Researcher: The target is the translation initiation inhibitor YjgF from Acetobacter: MTQKQQADRALVKQHTPHLKHITGGFVLSGITAPHIKGLDMAEQCRAALEQGVELLAKQGHALHDVTHILCTVADAENFPSCFPVFRQFFPSISPTMTLMWLKDAPSSQPKIIFELVVQEEMLEAQEEDYAF

The starting nanobody, numbered sequentially along its chain, is: QVQLVESGGGLVQAGGTLKLSCAASGSISNIYSMAWYRQAPGKQRELVASITPLGRTNYADSVKGRFTISKDNAENTLYLRMNSLKPEDTAVYYCKAEKFGFTELEDYWGQGTQVTVSS

This is the structural model for those sequences.
Amino acid sequence: MTQKQQADRALVKQHTPHLKHITGGFVLSGITAPHIKGLDMAEQCRAALEQGVELLAKQGHALHDVTHILCTVADAENFPSCFPVFRQFFPSISPTMTLMWLKDAPSSQPKIIFELVVQEEMLEAQEEDYAF
Amino acid sequence: QVQLVESGGGLVQAGGTLKLSCAASGSISNIYSMAWYRQAPGKQRELVASITPLGRTNYADSVKGRFTISKDNAENTLYLRMNSLKPEDTAVYYCKAEKFGFTELEDYWGQGTQVTVSS
Repeated sequence: MTQKQQADRALVKQHTPHLKHITGGFVLSGITAPHIKGLDMAEQCRAALEQGVELLAKQGHALHDVTHILCTVADAENFPSCFPVFRQFFPSISPTMTLMWLKDAPSSQPKIIFELVVQEEMLEAQEEDYAF
Repeated sequence: QVQLVESGGGLVQAGGTLKLSCAASGSISNIYSMAWYRQAPGKQRELVASITPLGRTNYADSVKGRFTISKDNAENTLYLRMNSLKPEDTAVYYCKAEKFGFTELEDYWGQGTQVTVSS
């Protein structure tokens, strides 16, 4: 595999949904808007979370089962436009979230990428030990 | 909880320079933006300068060209370099952080540091 082919494969993997099993749960990675052309930050956020709902349902789960989110943001200036979308999709609970900011992302890069973690065996300890 | 501790204030002659520091500690993941505000006696607190996660800065017109905001992400410390200080810059300077609270930004404030510019 050439160096370009390895870089291209890594880029595709980053933007293509995939599931990884972990102890006590799973991780859904590469969750983005399926089509980004012409969509602003909030629209891409909404489309990505809609995709996340569908993928979680295939695993027998829903957004309220998500315990952790890794959110990679390529358009930091407009990130607050996502807050109404977060309110819509997470009305009852707020999973923990880690934010990663991308500098100088090209226009072909999704503005926002989600990794959704479902960690079933830590929920009880998490409630007792977590500070917000 | 985010704790913000300012330092570097003091007495300086007009035309002088000071560098303020604000050390952030506690639950400091997901800080979205940081800023310096100031409050002179009998006046409302006003924005001096702000900085976003990727380094975009904004300045009050009264300090443009004289003050520089910067952040050291490895040390989680916000700075304000103040050059060409004037008596009207005399105020308590406050550090502010806006933390991502999932559906809103949550504000955290430091205790303030006094800057006094003598004529």

Modeller: Every structure and every gain or loss in binding here is a computed prediction, with no measurement to confirm it.

Researcher: What happens with the binder swaps Tyr32→Trp, Phe100→Asn and Leu105→Val?

Modeller: Tyr32, in CDR1, hydrogen-bonds to the target's Ala76 backbone and touches its Phe79, Pro80 and Trp101. In CDR3, Phe100 lies against target Phe79, Phe83, Phe86, Met97 and Leu99, and Leu105 meets Phe83. The candidate is a far poorer predicted binder, with no reliable placement. Polar asparagine probably suits that greasy patch badly, though the other swaps may contribute.

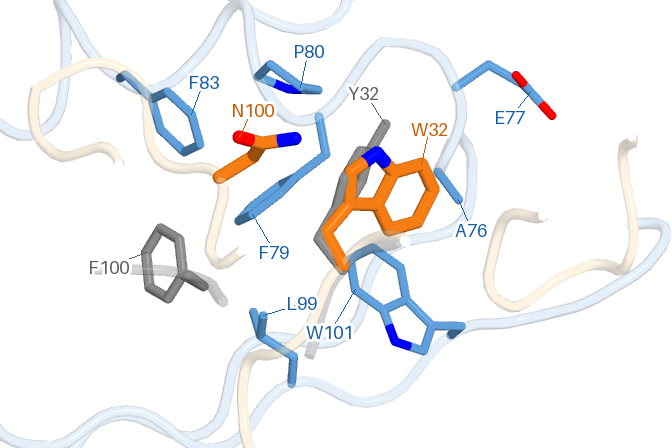
Tyr32→Trp and Phe100→Asn overlaid on the parent's pose, with old side chains gray, new ones orange, and target residues including Phe79, Phe83 and Trp101 blue. In every panel, a dashed line is a polar contact in that particular model; only those that persist from model to model count as bonds in the text.

Researcher: How about Ser27→Pro and Asn30→Ser in CDR1?

Modeller: Ser27 has no lasting contact, while Asn30 hydrogen-bonds to the backbone of target strand residues Met97 and Leu99. This pair makes a much poorer predicted binder, whose position is uncertain. Serine may be too short for those bonds, or proline may distort the loop.

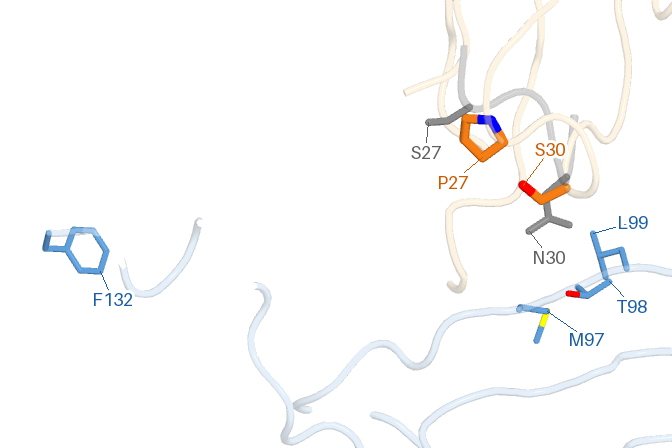
Asn30→Ser and Ser27→Pro, with target Met97, Thr98, Leu99 and Phe132.

Researcher: And Lys99→Val with Phe100→Glu in CDR3?

Modeller: The binder's Lys99 makes no consistent contact, and Phe100 covers the hydrophobic patch. The result is a poorer predicted binder. Val99 stays unengaged, while Glu100 keeps target Phe79, Phe83 and Leu99 but loses Phe86 and Met97. A charge among nonpolar side chains is the likely cost.

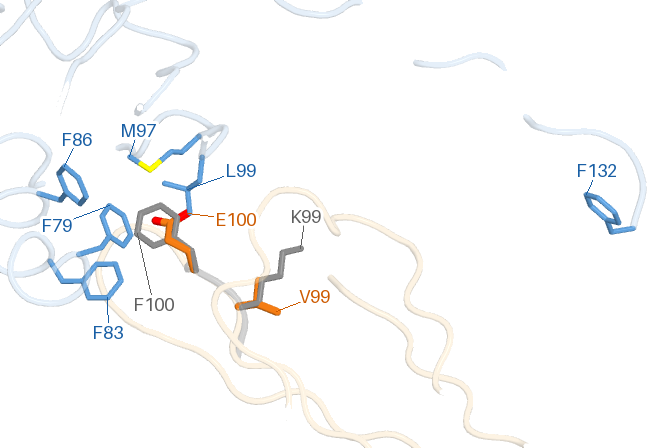
Phe100→Glu and Lys99→Val, with target Phe79, Phe83, Phe86, Met97 and Leu99.

Researcher: What do Pro53→Val, Arg56→Tyr and Leu105→Asn do?

Modeller: In CDR2, Pro53 rests on target Trp101 and Arg56 forms a salt bridge with target Glu77, while CDR3's Leu105 touches target Phe83. Against the parent, this is a poorer predicted binder. Val53 keeps Trp101, but Tyr56 disengages. Asn105 keeps Phe83 and hydrogen-bonds to target Arg87, as do the backbones of binder Gly101 and Phe102. Those gains seem outweighed by losing the salt bridge, binder Tyr32's bond to Ala76 and some of binder Phe100's packing.

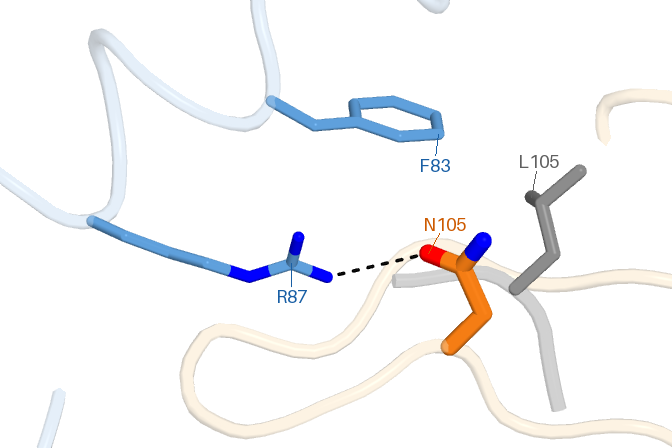
Leu105→Asn, with target Phe83 and Arg87.

Researcher: What about Asn30→Trp and Glu104→Trp?

Modeller: Asn30 bonds to the target strand, and Glu104 in CDR3 only grazes target Phe83. Together the swaps give a far poorer predicted binder with no dependable pose. Tryptophan probably cannot reproduce asparagine's backbone bonds, and its bulk could interfere at either site.

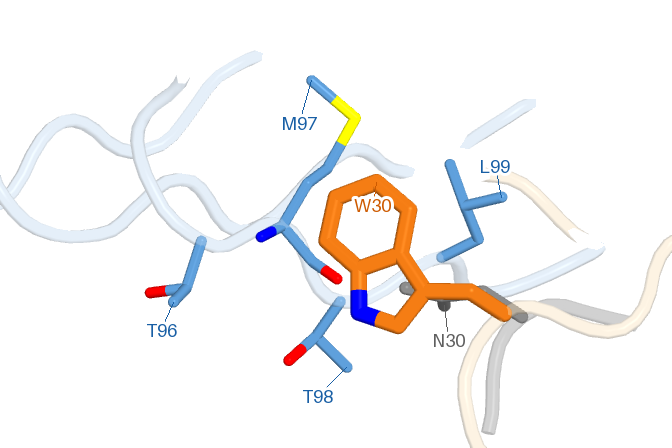
Asn30→Trp overlaid on the parent's pose, with target Thr96 through Leu99.

Researcher: And Phe100→Trp with Thr103→Ser?

Modeller: Phe100 sits on the hydrophobic patch. Nearby, Thr103 touches target Phe86 and Arg87, bonding to the latter through its own backbone. This candidate is a much poorer predicted binder, so the starting design remains the parent. It cannot be placed reliably, perhaps because tryptophan is too large for the patch.

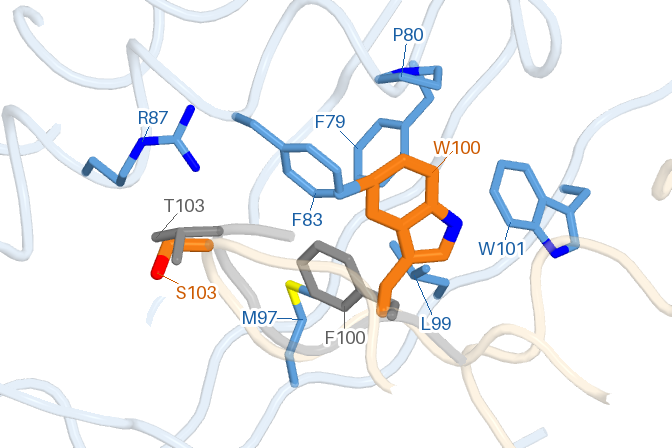
Phe100→Trp and Thr103→Ser, with target Phe79, Phe83, Arg87 and Leu99.

Researcher: How do Phe100→Leu, Thr103→Ser and Glu104→Asp fare?

Modeller: On the target, Phe100 covers the patch, Thr103 meets Phe86 and Arg87, and Glu104 brushes Phe83. The candidate is a better predicted binder and becomes the parent. Leu100 touches target Phe79, Phe83 and Leu99, Ser103 meets Phe83 and keeps the Arg87 bond, and Asp104 stays peripheral. Binder Phe102 gains target Ile69 and binder Leu105 gains Pro80, although binder Asn30 loses its Met97 bond and Tyr32 loses Phe79. Since Ser103 also accompanies tryptophan in the previous candidate, the smaller leucine plausibly helps CDR3 settle, but no swap is isolated.

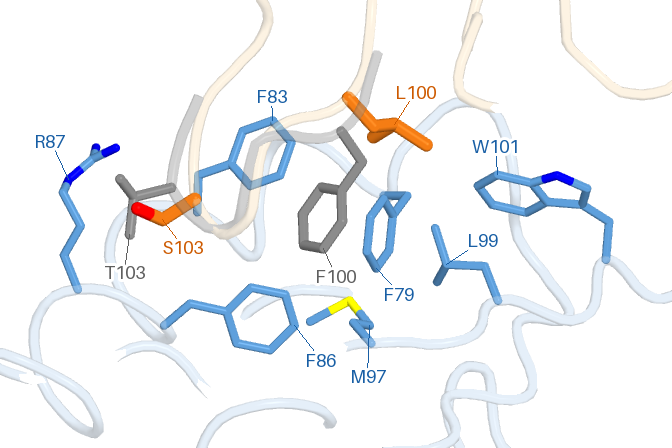
Phe100→Leu and Thr103→Ser, with target Phe79, Phe83, Phe86, Arg87 and Leu99.

Researcher: On that parent, what about Pro53→Ile and Arg56→Tyr?

Modeller: Pro53 contacts target Trp101, and Arg56 pairs with target Glu77. Replacing them yields a poorer predicted binder. Ile53 and Tyr56 touch the same partners, but without the salt bridge. Removing a positive charge beside the glutamate may be responsible.

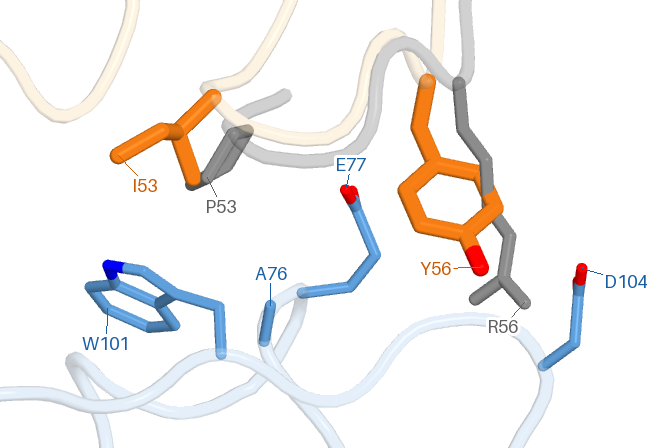
Arg56→Tyr and Pro53→Ile, with target Ala76, Glu77 and Trp101.

Researcher: And Thr52→Leu with Gly55→Asp in CDR2?

Modeller: Thr52 touches and hydrogen-bonds to target Glu77, while Gly55 has no regular partner. This one is a better predicted binder, and both swaps carry forward. Leu52 lies against Glu77 without the bond, Asp55 finds no partner, and binder Leu54 loses target Ala76. These contacts do not explain the gain.

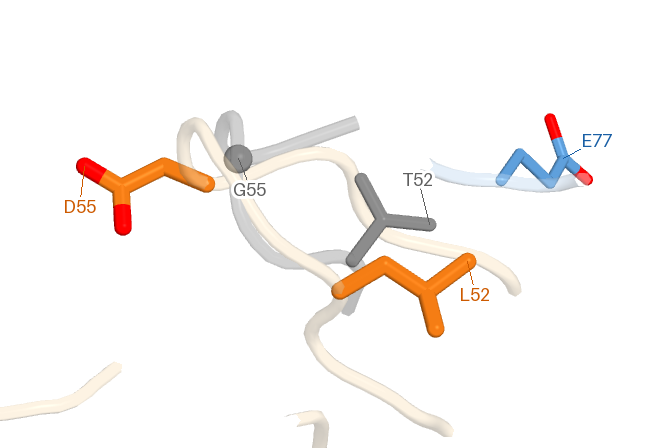
Thr52→Leu and Gly55→Asp, with target Glu77.

Researcher: What comes of Leu54→Tyr and Leu105→Met?

Modeller: Leu54 in CDR2 lies on target Trp101 and Lys103, and Leu105 on target Pro80 and Phe83. A far poorer predicted binder results. Tyr54 adds contacts with target Ala76 and Leu102 and bonds to the Val73 and Leu102 backbones, while Met105 keeps leucine's partners. Binder Leu52 loses Glu77, so the ring may displace CDR2, but the contacts hardly explain so large a drop.

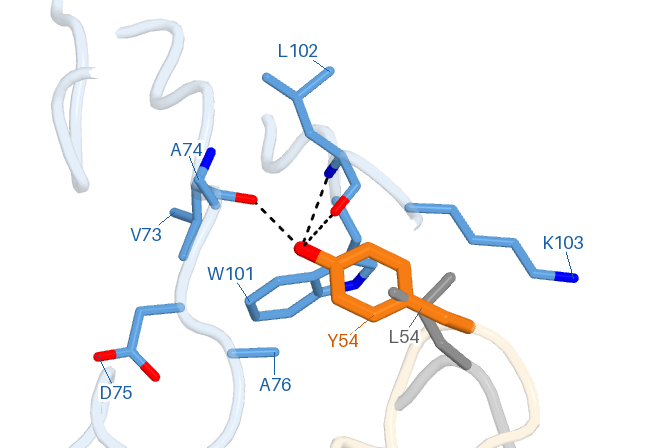
Leu54→Tyr, with target Val73, Ala76, Trp101, Leu102 and Lys103.

Researcher: How about Leu54→Gln and Phe102→Trp?

Modeller: Leu54 touches target Trp101 and Lys103. Phe102, in CDR3, nestles among target Ile69, Phe86, Phe90, Ser94, Pro95 and Met97. The candidate is a comparable predicted binder, and the parent stays. Gln54 keeps its neighbours and bonds to the target's Leu102 backbone, while binder Trp102 retains all but Phe86. Both seem tolerated, unless their effects cancel.

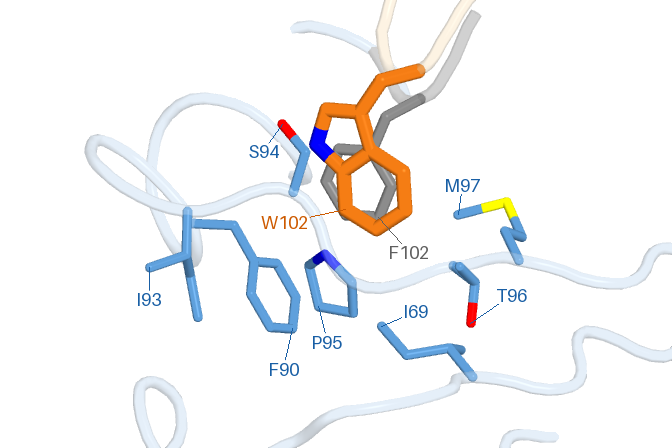
Phe102→Trp, with target Ile69, Phe90, Ser94, Pro95 and Met97.

Researcher: And Tyr32→Phe, Phe102→Val and Asp104→Tyr?

Modeller: Tyr32 now bonds to the backbones of target Ala76 and Glu77 and touches Pro80 and Trp101. Phe102 occupies its largely nonpolar site, and Asp104 skims target Phe83 and Arg87. These swaps produce a much poorer predicted binder, with no trustworthy pose. Losing the hydroxyl at 32 or the ring at 102 could explain it, as could added bulk at 104.

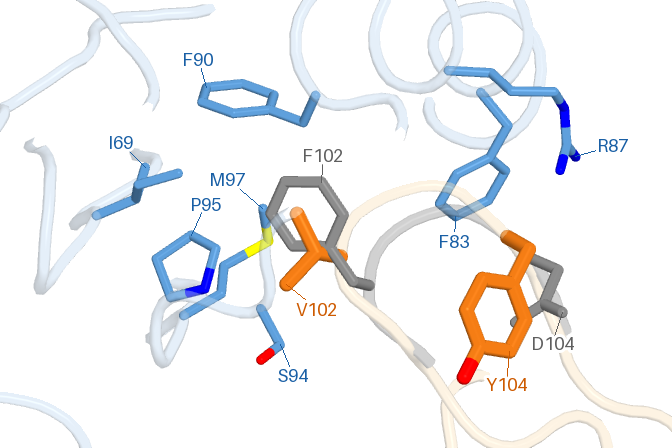
Phe102→Val and Asp104→Tyr, with target Ile69, Phe83, Arg87, Phe90 and Met97.

Researcher: What about Leu54→Val and Asp104→Gly?

Modeller: Leu54 rests on target Trp101 and Lys103, while Asp104 lightly meets target Phe83 and Arg87. As a predicted binder it is about equal to the parent, which is kept. Val54 holds both partners and Gly104 grazes Phe83, suggesting that neither position needs its longer side chain.

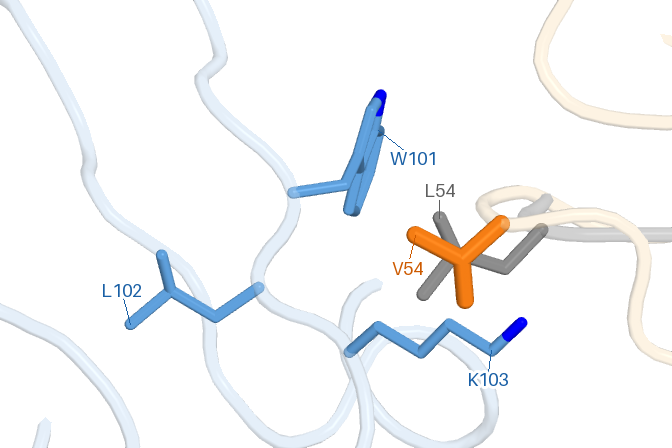
Leu54→Val, with target Trp101, Leu102 and Lys103.

Researcher: How do Tyr32→Leu, Leu54→Asp and Phe102→Asn fare?

Modeller: Tyr32 bonds to the target's helix backbone, Leu54 touches target Trp101 and Lys103, and Phe102 fills the site around target Phe90. This is a far poorer predicted binder, and its placement is unresolved. Removing two aromatic rings and putting polar groups against nonpolar surfaces probably costs too much packing.

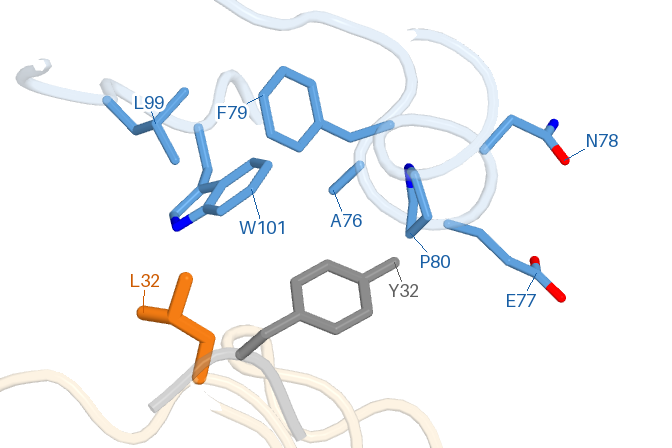
Tyr32→Leu overlaid on the parent's pose, with target Ala76, Glu77, Pro80 and Trp101.

Researcher: And Pro53→Val with Arg56→Lys?

Modeller: Pro53 touches target Ala76 and Trp101, and Arg56 makes the salt bridge to target Glu77. The pair gives a better predicted binder and is kept. Val53 rests on Trp101, which binder Leu100 now also reaches, and Lys56 touches Glu77 without a salt bridge. The bridge itself therefore seems dispensable. Val53 also appears in a poorer candidate carrying Tyr56, so retaining a positive charge may matter.

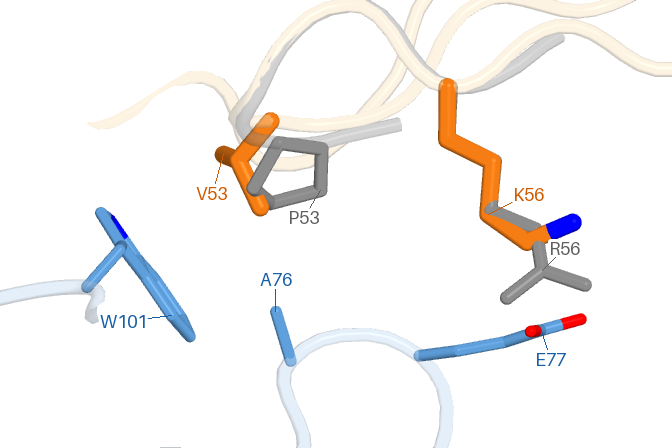
Pro53→Val and Arg56→Lys, with target Ala76, Glu77 and Trp101.

Researcher: Which design is best overall?

Modeller: That candidate, which is a far better predicted binder than the start and has a confidently modelled interface. It carries Thr52→Leu, Pro53→Val, Gly55→Asp, Arg56→Lys, Phe100→Leu, Thr103→Ser and Glu104→Asp: QVQLVESGGGLVQAGGTLKLSCAASGSISNIYSMAWYRQAPGKQRELVASILVLDKTNYADSVKGRFTISKDNAENTLYLRMNSLKPEDTAVYYCKAEKLGFSDLEDYWGQGTQVTVSS

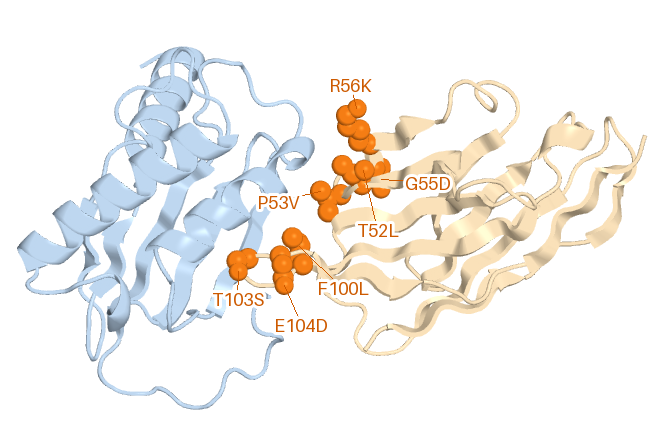
The final complex, with the target pale blue, the binder pale orange and side chains that differ from the start as orange spheres.

Researcher: What does this target want from a binder?

Modeller: The predictions favor hydrophobic packing supported by backbone hydrogen bonds. In CDR3, that means leucine at 100 against target Phe79 and Trp101, an aromatic ring at 102 among target Ile69, Phe90 and Met97, and leucine at 105 on target Pro80 and Phe83. Binder Ser103 offers its backbone to target Arg87, and binder Tyr32 bonds to the target backbone at Ala76 and Glu77.

In CDR2, they favor modest side chains at 53 and 54 over target Trp101, with leucine at 52 and a positive residue at 56 beside target Glu77. Binder Asn30 is prudent to keep, though it is not among the final contacts.

They disfavor candidates with polar or oversized residues at 100, tyrosine at 54 or 56, a replaced Tyr32, or no ring at 102. Because the swaps come in groups, each of these preferences is an inference.